# Shaping a minibinder against an SseB-domain protein

The target is an SseB protein N-terminal domain-containing protein from Ponticaulis. The site is built mainly from helical stretches near the two ends of its sequence, together with neighbouring strands and loops. The binder is a 74-residue minibinder. Every structure and binding outcome here comes from computation, with nothing measured.

Target sequence: MEQLVSVFIPQNQLETDLQAAQADPENFGAFLKKFLLAEVYVPSVTDVEKDPESFRPVLYDKKGEPLMIVFTSKDRAKAVAHIGQFGMPLRVATLVKRMPPGTGLFVNPGESVSFNMSAEGLRRLGQGFY

Starting binder: MRRIPTDIEEFRRLLASGDAKERLLIIAIGFLNGIISEEEAREELRKQGSLEELEREGKSPEDFARYVALALAR

Structure prediction before any mutation:
Amino acid sequence: MEQLVSVFIPQNQLETDLQAAQADPENFGAFLKKFLLAEVYVPSVTDVEKDPESFRPVLYDKKGEPLMIVFTSKDRAKAVAHIGQFGMPLRVATLVKRMPPGTGLFVNPGESVSFNMSAEGLRRLGQGFY
Amino acid sequence: MRRIPTDIEEFRRLLASGDAKERLLIIAIGFLNGIISEEEAREELRKQGSLEELEREGKSPEDFARYVALALAR
């Protein structure tokens, strides 16, 4: 399996900040602060344009822990298009407040610049950075 | 090469290879991201010699992680 030539080219500031944070842990706090204020694309199994109340996120099972899949740009969501054909942009702070208990996040699955956080991590993030 | 942990294997690798400052950052990031538990964070801070100072101040690993994250942000 060839992943060696996959180059992540940032398309927005959030992606630039995540890439910087992955390269140097001293940048991680600045990234997290901006992440709460950022908008991410959230794939949905259901057609949220016809019925926003029907929103059903694409979940990844990490050893029994459900993680909601989100992307730092819409184009990257093609990685799950086969099961999450629809989606919507959501502010991370809104998402964290409204996520089901016990669900974490998986940002940019399949990309070399990616990030995940458990449900407990998200709870800490929502409480901690103001 | 990624220098923040996204899972326990990365956490352990980064922790083993970092200098003293970086090890504290990795512990805080691992805790904030939910990679390690409060008990695991306490054990790692004890190994760094930091746990006793935090406990004297009445602070938990969660308070430490928030403090480090805020200091890095501002």
């Amino acid at each position: 399996m060839e992943q060696l030539v996959s180059v992540f080219i940032p398309q927005n500031q959030l992606e630039t900040d995540l890439q910087a944070a992955q390269a140097d842990p001293e940048n991680f706090g600045a990234f997290l602060k901006k992440f709460l204020l950022a908008e991410v694309y959230v794939p949905s199994v259901t057609d949220v344009e016809k019925d926003p109340e029907s929103f059903r996120p694409v979940l990844y099972d990490k050893k029994g822990e459900p993680l909601m899949i989100v992307f730092t740009s819409k184009d990257r969501a093609k990685a799950v298009a086969h099961i999450g054909q629809f989606g919507m942009p959501l502010r991370v702070a809104t998402l964290v407040k409204r996520m089901p208990p016990g669900t974490g996040l998986f940002v940019n699955p399949g990309e070399s610049v990616s990030f995940n956080m458990s449900a407990e991590g998200l709870r800490r993030l929502g409480q901690g950075f103001y | 090469m990624r220098r923040i942990p996204t899972d326990i294997e990365e956490f352990r690798r980064l922790l083993a290879s970092g200098d003293a400052k970086e090890r504290l950052l990795i512990i805080a990031i691992g805790f904030l991201n939910g990679i390690i538990s409060e008990e695991e964070a306490r054990e790692e801070l004890r190994k760094q010699g930091s746990l006793e100072e935090l406990e004297r101040e009445g602070k938990s690993p969660e308070d430490f992680a928030r403090y480090v994250a805020l200091a890095l942000a501002r």

Each mutant is made from the baseline, the best design so far, and compared with it. Residues belong to the binder unless marked as the target's.

## Helix 2 and the N-terminal loop

Problem: If we change Ile29 to Val, do we lose predicted affinity?

Solution: Yes, predicted affinity falls, and the starting design remains the baseline. Ile29, in helix 2, rests against target Pro25 and Phe28. Valine is one carbon smaller and probably covers this nonpolar patch less fully, though the mutant has no reliable bound structure to inspect.

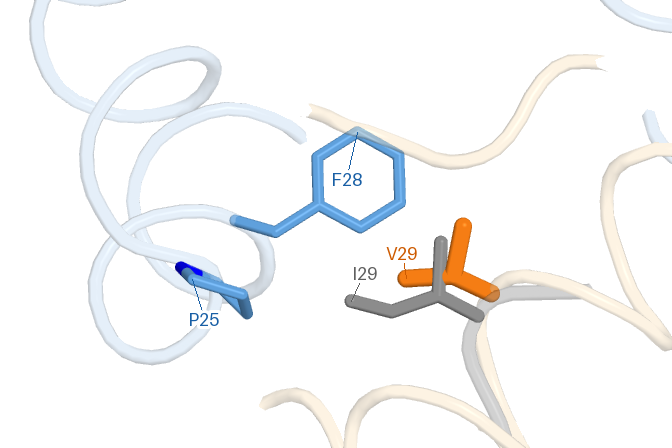
Ile29 to Val beside target Pro25 and Phe28, with the old side chain gray, the new one orange and target residues blue. In every panel, a dashed line is a polar contact in that particular model; only those that persist from model to model count as bonds in the text.

Problem: Lys21 to Arg with Asn33 to Ile: good idea or bad idea for binding?

Solution: Good idea; predicted affinity rises sharply. Both sit in helix 2. Arg21 keeps lysine's salt bridge to target Glu26. Ile33 keeps the backbone hydrogen bond to target Ser118 and adds packing against target Phe28, Phe115 and Met117. Matching a nonpolar side chain to this hydrophobic cluster is a plausible explanation, but neither replacement is tested alone. Both enter the baseline.

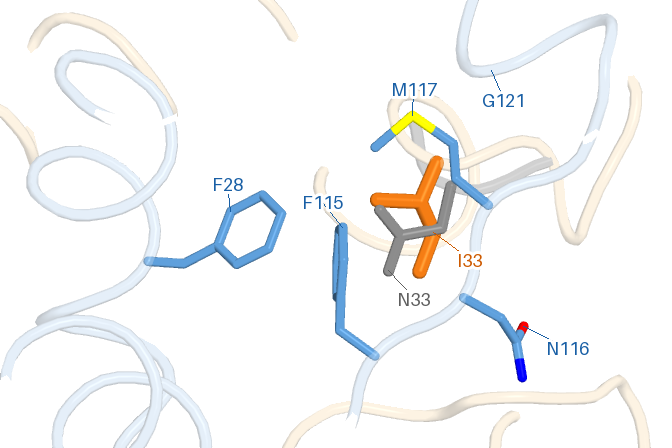
Asn33 to Ile among target Phe28, Phe115 and Met117.

Problem: Gain, loss or no change from Met1 to His with Arg2 to Gln?

Solution: A large predicted loss, so the baseline stands. In the N-terminal loop, Met1 grazes target Gln22 and Arg2 hydrogen-bonds to target Ser114. His1 finds no lasting partner, while Gln2 only brushes target Ala23, Asp24 and Pro25. Arg3 also leaves target Ala23, which suggests a loosened loop.

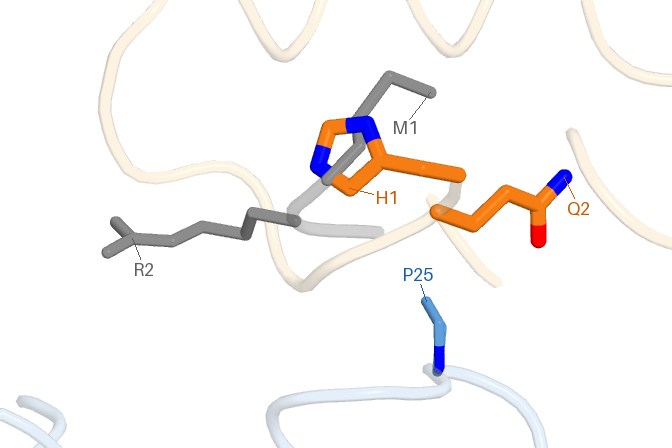
Met1 to His and Arg2 to Gln near target Pro25, with the old binder overlaid on the new pose.

Problem: How would you rate Leu25 to Val with Phe31 to Arg for binding?

Solution: Very harmful, the prediction says, and neither is kept. Leu25 lies against target Pro25 and Glu26, while Phe31 meets target Arg124 through packing and a backbone hydrogen bond. The mutant's placement is uncertain. Valine may be too short, and arginine may be repelled by the positive target Arg124.

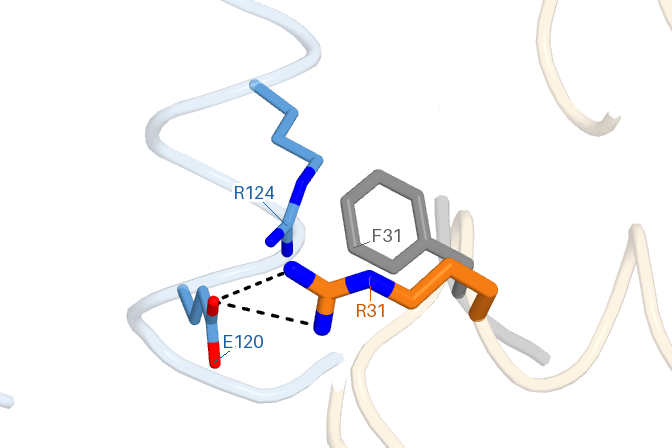
Phe31 to Arg near target Glu120 and Arg124.

Problem: Up, down or flat: binding after Arg21 to Lys and Ile29 to Leu?

Solution: Predicted binding is far down, leaving the baseline as it is. No dependable complex emerges to preserve Arg21's bridge to target Glu26 or Ile29's packing on target Pro25 and Phe28. Lysine makes that bridge in the starting design, so suspicion falls on leucine's different branching, without proof.

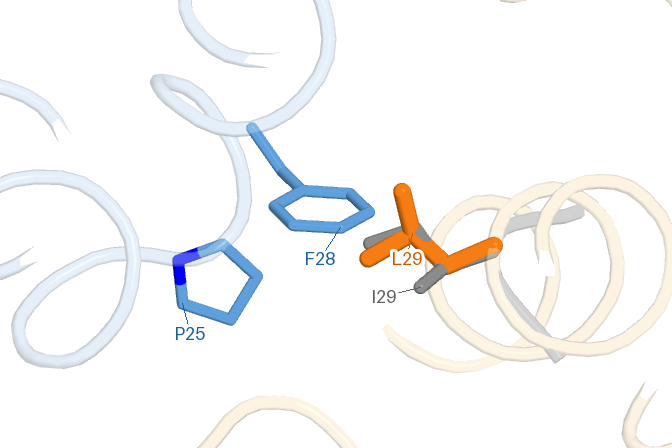
Ile29 to Leu beside target Pro25 and Phe28.

Problem: Would Arg2 to Leu with Leu32 to Tyr be a step backward?

Solution: Yes, modelled binding worsens greatly, and both are dropped. Leucine cannot make Arg2's side-chain hydrogen bond to target Ser114. The binder's Leu32 only skims target Leu32, Gly121 and Arg124, and tyrosine brings both bulk and a polar hydroxyl there. Without a trustworthy bound structure, either replacement could be responsible.

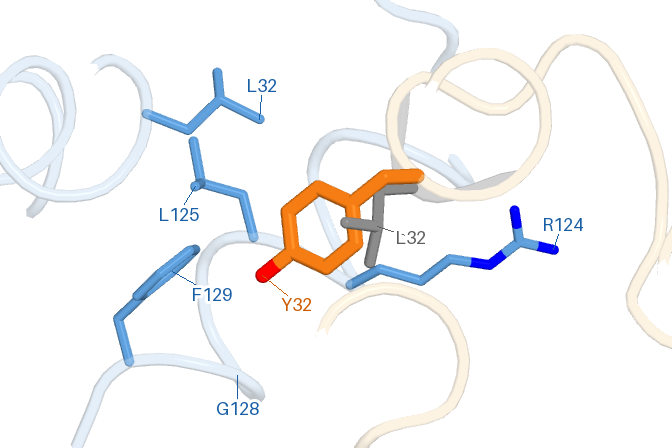
Binder Leu32 to Tyr near target Leu32, Arg124, Leu125 and Phe129.

## Around the end of helix 2, and the N-terminal loop

Problem: If we change Glu38 to Asp, do we lose predicted affinity?

Solution: No, predicted affinity is about the same, and the baseline keeps Glu38. Either acid, in helix 3, makes only glancing contact with target Arg124. A few contacts rearrange elsewhere, but shortening this peripheral side chain while keeping its charge seems to matter little.

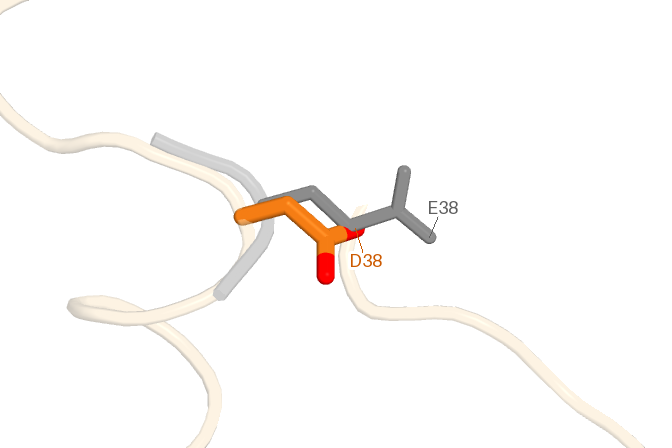
Glu38 to Asp, with no target residue near enough to draw.

Problem: Asp7 to Trp with Ile33 to His: good idea or bad idea for binding?

Solution: Bad idea; predicted binding drops steeply, and neither carries forward. Asp7 hardly reaches target Lys62, whereas Ile33 nestles against target Phe28, Phe115 and Met117. The mutant cannot be placed reliably. Polar histidine probably suits that cluster poorly, although the bulky tryptophan may also contribute.

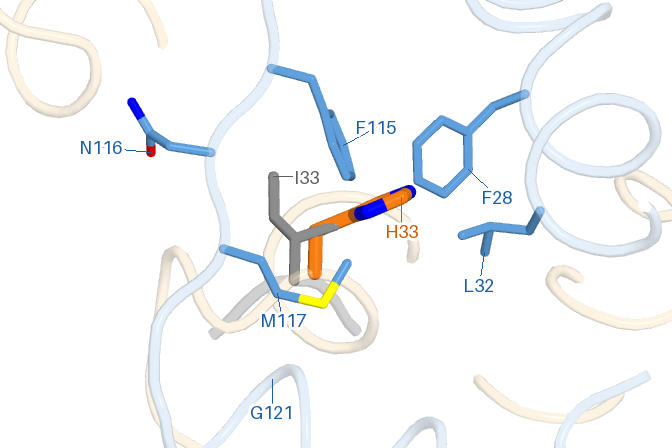
Ile33 to His, overlaid on the earlier pose, among target Phe28, Phe115 and Met117.

Problem: Gain, loss or no change from Arg3 to Lys with Asp7 to Glu?

Solution: A large predicted loss; the baseline holds. Lys3 still touches target Ala23 and Pro25 but lacks Arg3's backbone hydrogen bond to target Gln22. Glu7 gives up aspartate's faint contact with target Lys62. Hydrogen bonds from Arg2, Thr6 and Phe31 to the target also vanish, so even charge-preserving replacements can apparently unsettle the wider interface.

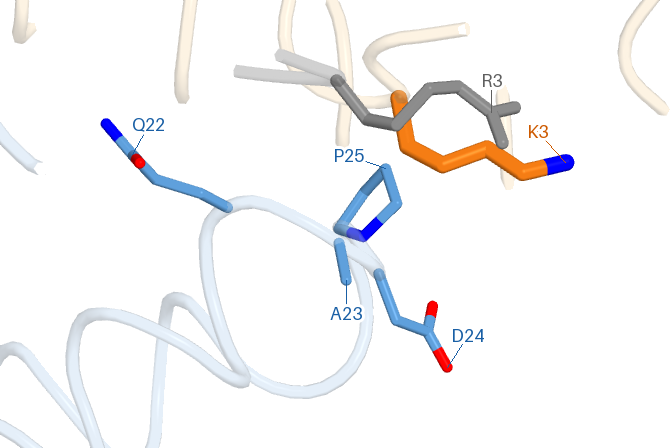
Arg3 to Lys alongside target Gln22, Ala23, Asp24 and Pro25.

Problem: How would you rate Gly34 to Asn for binding?

Solution: It is expected to be very harmful, so glycine stays. Just after helix 2, Gly34 hydrogen-bonds through its backbone to target Ser118. The mutant finds no convincing position on the target. This turn may need glycine's small size or its unusual freedom of backbone angles.

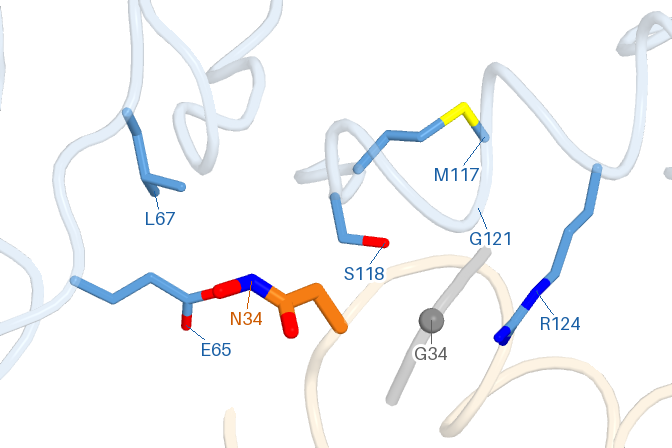
Gly34 to Asn near target Met117, Ser118 and Gly121.

Problem: Up, down or flat: binding after Ser37 to Trp?

Solution: Down in the prediction, and serine is retained. Loop residue Ser37 lightly touches target Arg124, while tryptophan leans on target Glu120. A large hydrophobic ring may gain little among these charged residues, though the contacts do not really explain the decline.

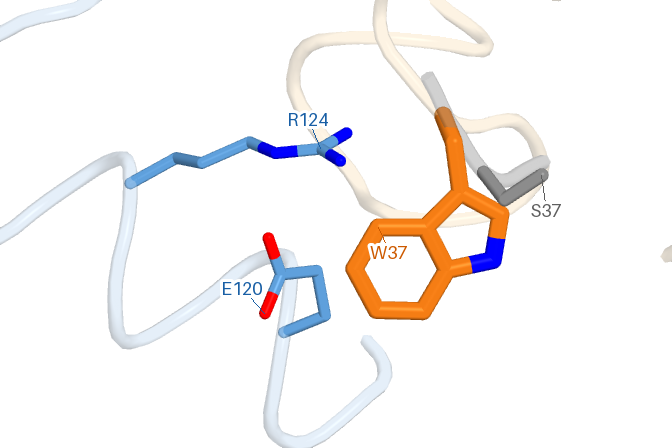
Ser37 to Trp near target Glu120 and Arg124.

## The patch around target Pro25

Problem: Would Arg21 to Lys with Leu25 to Ala be a step backward?

Solution: Yes, predicted binding worsens, and the baseline is unchanged. Lys21 preserves the bridge to target Glu26, and Ala25 still meets target Pro25 and Glu26, presumably burying less surface than leucine. Ile4 also loses target Pro25, and Arg2 loses target Ser114. The two replacements' effects cannot be separated.

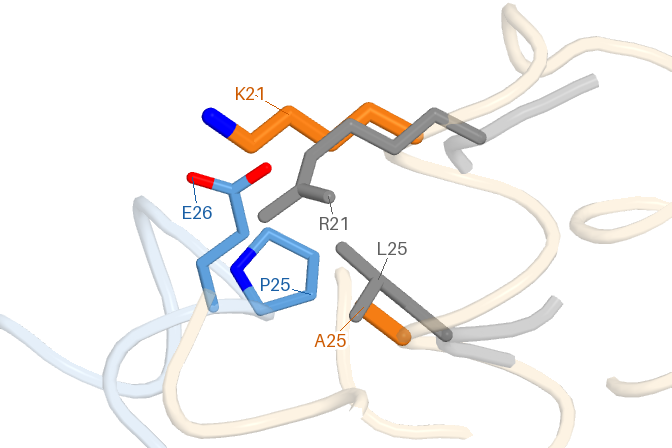
Leu25 to Ala and Arg21 to Lys beside target Pro25 and Glu26.

Problem: If we change Ile26 to Phe and Ile29 to Val, do we lose predicted affinity?

Solution: Yes, computed affinity falls, and neither is adopted. Phe26 touches target Pro25 as isoleucine does. Val29 holds target Phe28 but loses target Pro25, which Ile4 also leaves. This agrees with the earlier Val29 mutant and suggests that isoleucine's extra reach matters.

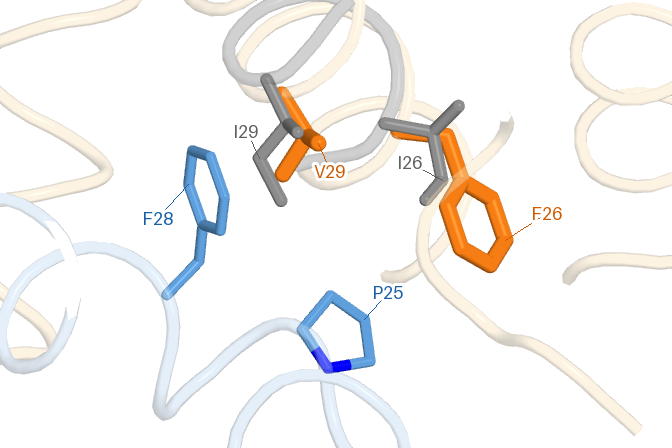
Ile29 to Val and Ile26 to Phe near target Pro25 and Phe28.

Problem: Arg2 to Phe with Ile27 to Val: good idea or bad idea for binding?

Solution: Good idea; predicted affinity rises, and both join the baseline. Position 2 trades its hydrogen bond to target Ser114 for packing against target Gln22, Asp24 and Pro25. Arg3 lets go of that stretch, while Ile4 gains a backbone hydrogen bond to target Gln22 and contact with target Phe115. Neither residue at position 27 steadily touches the target, making the ring the likelier contributor, though this pair cannot prove it.

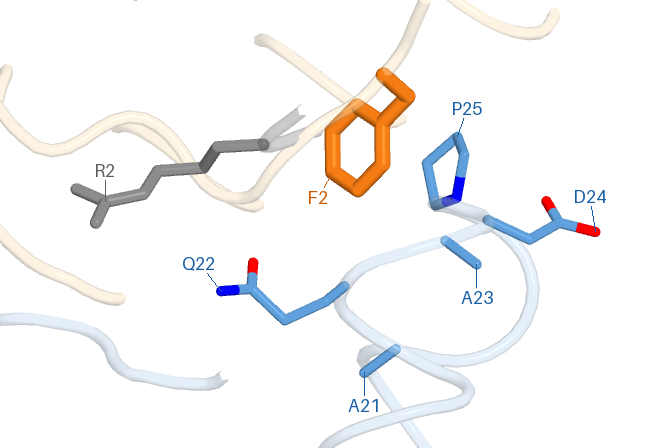
Arg2 to Phe near target Gln22, Asp24 and Pro25, with the old binder overlaid on the new pose.

Problem: Gain, loss or no change from Phe2 to Met with Phe31 to Tyr?

Solution: A large computed loss, so both phenylalanines stay. Met2 keeps only target Pro25 among the ring's partners, and Ile4 loses target Ala21 and Gln22. Tyr31 retains packing with target Arg124 and makes a backbone hydrogen bond to it. The losses point toward position 2, without clearing tyrosine.

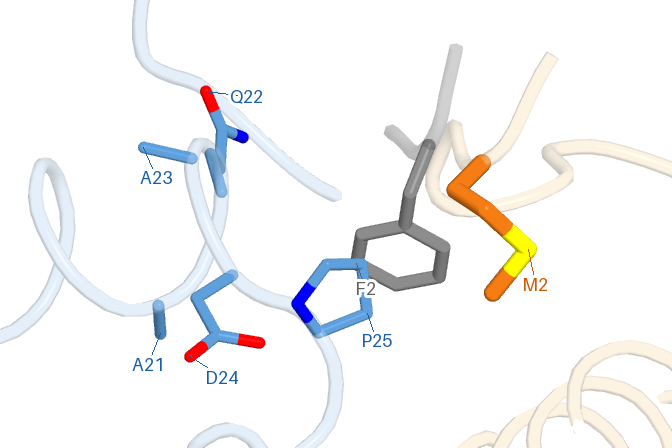
Phe2 to Met beside target Gln22, Asp24 and Pro25.

## The target's C-terminal helix and the site's flanks

Problem: How would you rate Leu32 to Phe for binding?

Solution: It is predicted to be highly beneficial, and this mutant becomes the baseline. The binder's leucine contacts only target Leu32; phenylalanine also reaches target Arg124, Leu125, Gly128 and Phe129. In helix 5, Glu62 and Ala65 now meet target Gln127. The ring appears to fill a largely nonpolar hollow. The earlier Tyr32 mutant may therefore suffer from its hydroxyl or from its accompanying Leu2.

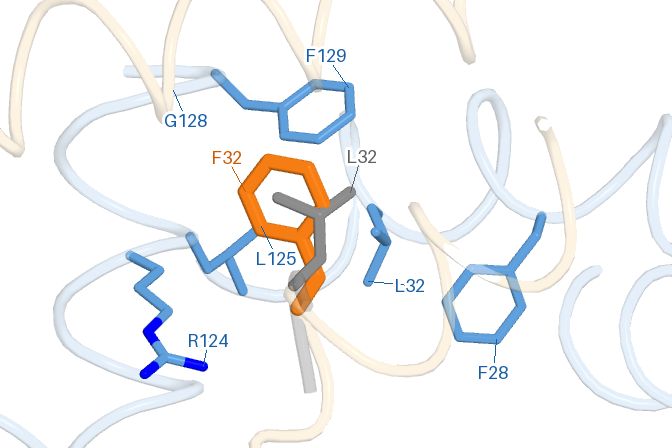
Binder Leu32 to Phe among target Leu32, Arg124, Leu125, Gly128 and Phe129.

Problem: Up, down or flat: binding after Phe2 to Arg?

Solution: Far down, as modelled, so Phe2 remains. Arginine recovers the hydrogen bond to target Ser114 but surrenders packing against target Gln22, Asp24 and Pro25. This mutant isolates position 2, and suggests that a broad ring beside proline is worth more here than that polar contact.

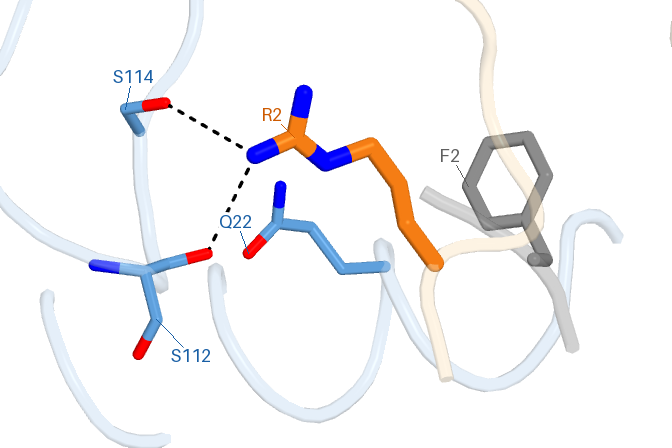
Phe2 to Arg near target Gln22, Ser112 and Ser114, with the old binder overlaid on the new pose.

Problem: Would Phe2 to Ile with Ala69 to Ile be a step backward?

Solution: Yes, predicted binding is much worse, and neither is kept. Ile2 holds target Pro25 but loses target Gln22 and Asp24. In helix 5, position 69 keeps target Phe129 while exchanging target Gly128 for target Leu32. The binder shifts, and Phe32 also loses target Gly128. Added bulk at 69 may displace the binder, though the missing ring could also explain the decline.

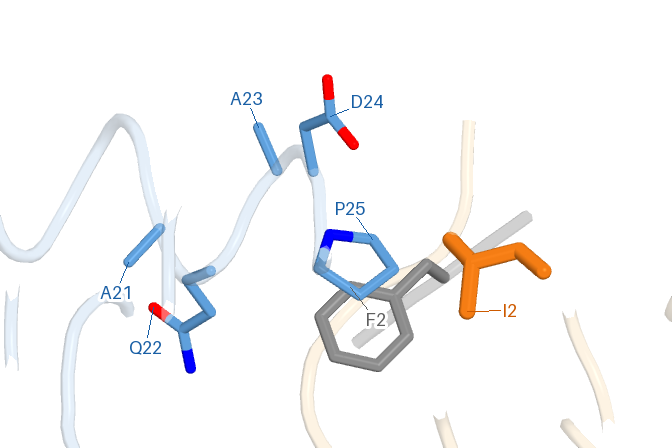
Phe2 to Ile beside target Gln22, Asp24 and Pro25.

Problem: If we change Phe2 to Arg and Ile33 to Ala, do we lose predicted affinity?

Solution: Yes, predicted affinity falls a long way, and the baseline stands. In place of the ring's packing, Arg2 merely grazes target Gln22. Ala33 touches target Phe115 but lacks isoleucine's contact with target Phe28 and backbone hydrogen bond to target Ser118. Since Arg2 alone is very costly, alanine's share is uncertain.

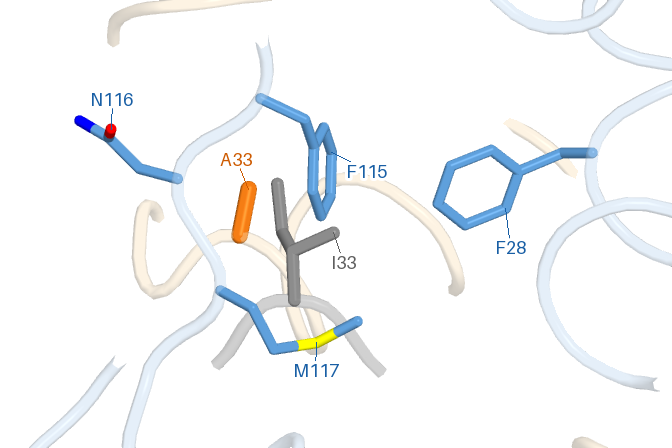
Ile33 to Ala among target Phe28, Phe115 and Met117.

## The whole interface

The best design is the Leu32 to Phe mutant, which also carries Arg2 to Phe, Lys21 to Arg, Ile27 to Val and Asn33 to Ile. Its interface is modelled with confidence, and its predicted binding is far better than the start's.

Final binder: MFRIPTDIEEFRRLLASGDARERLLIVAIGFFIGIISEEEAREELRKQGSLEELEREGKSPEDFARYVALALAR

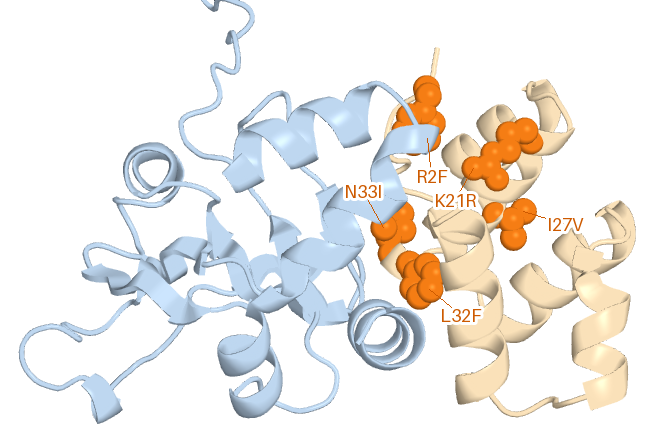
The final complex, with the target pale blue, the binder pale orange and side chains that differ from the start as orange spheres.

The predictions favor a closely fitted hydrophobic face on helix 2: Leu25 and Ile29 over target Pro25, Ile29 and Ile33 against target Phe28, and Phe32 against the target's C-terminal helix. They also favor a phenylalanine ring at position 2, across target Gln22, Asp24 and Pro25. Around this packing, a positive residue at 21 pairs with target Glu26, and backbone hydrogen bonds reach target Lys62, Ser118 and Arg124.

Single replacements argue against shortening Ile29, returning arginine to position 2, putting asparagine in place of Gly34 or adding tryptophan at 37. With less certainty, paired replacements warn against smaller residues at 25, polar or tiny ones at 33, a positive charge at 31 and extra bulk at 69.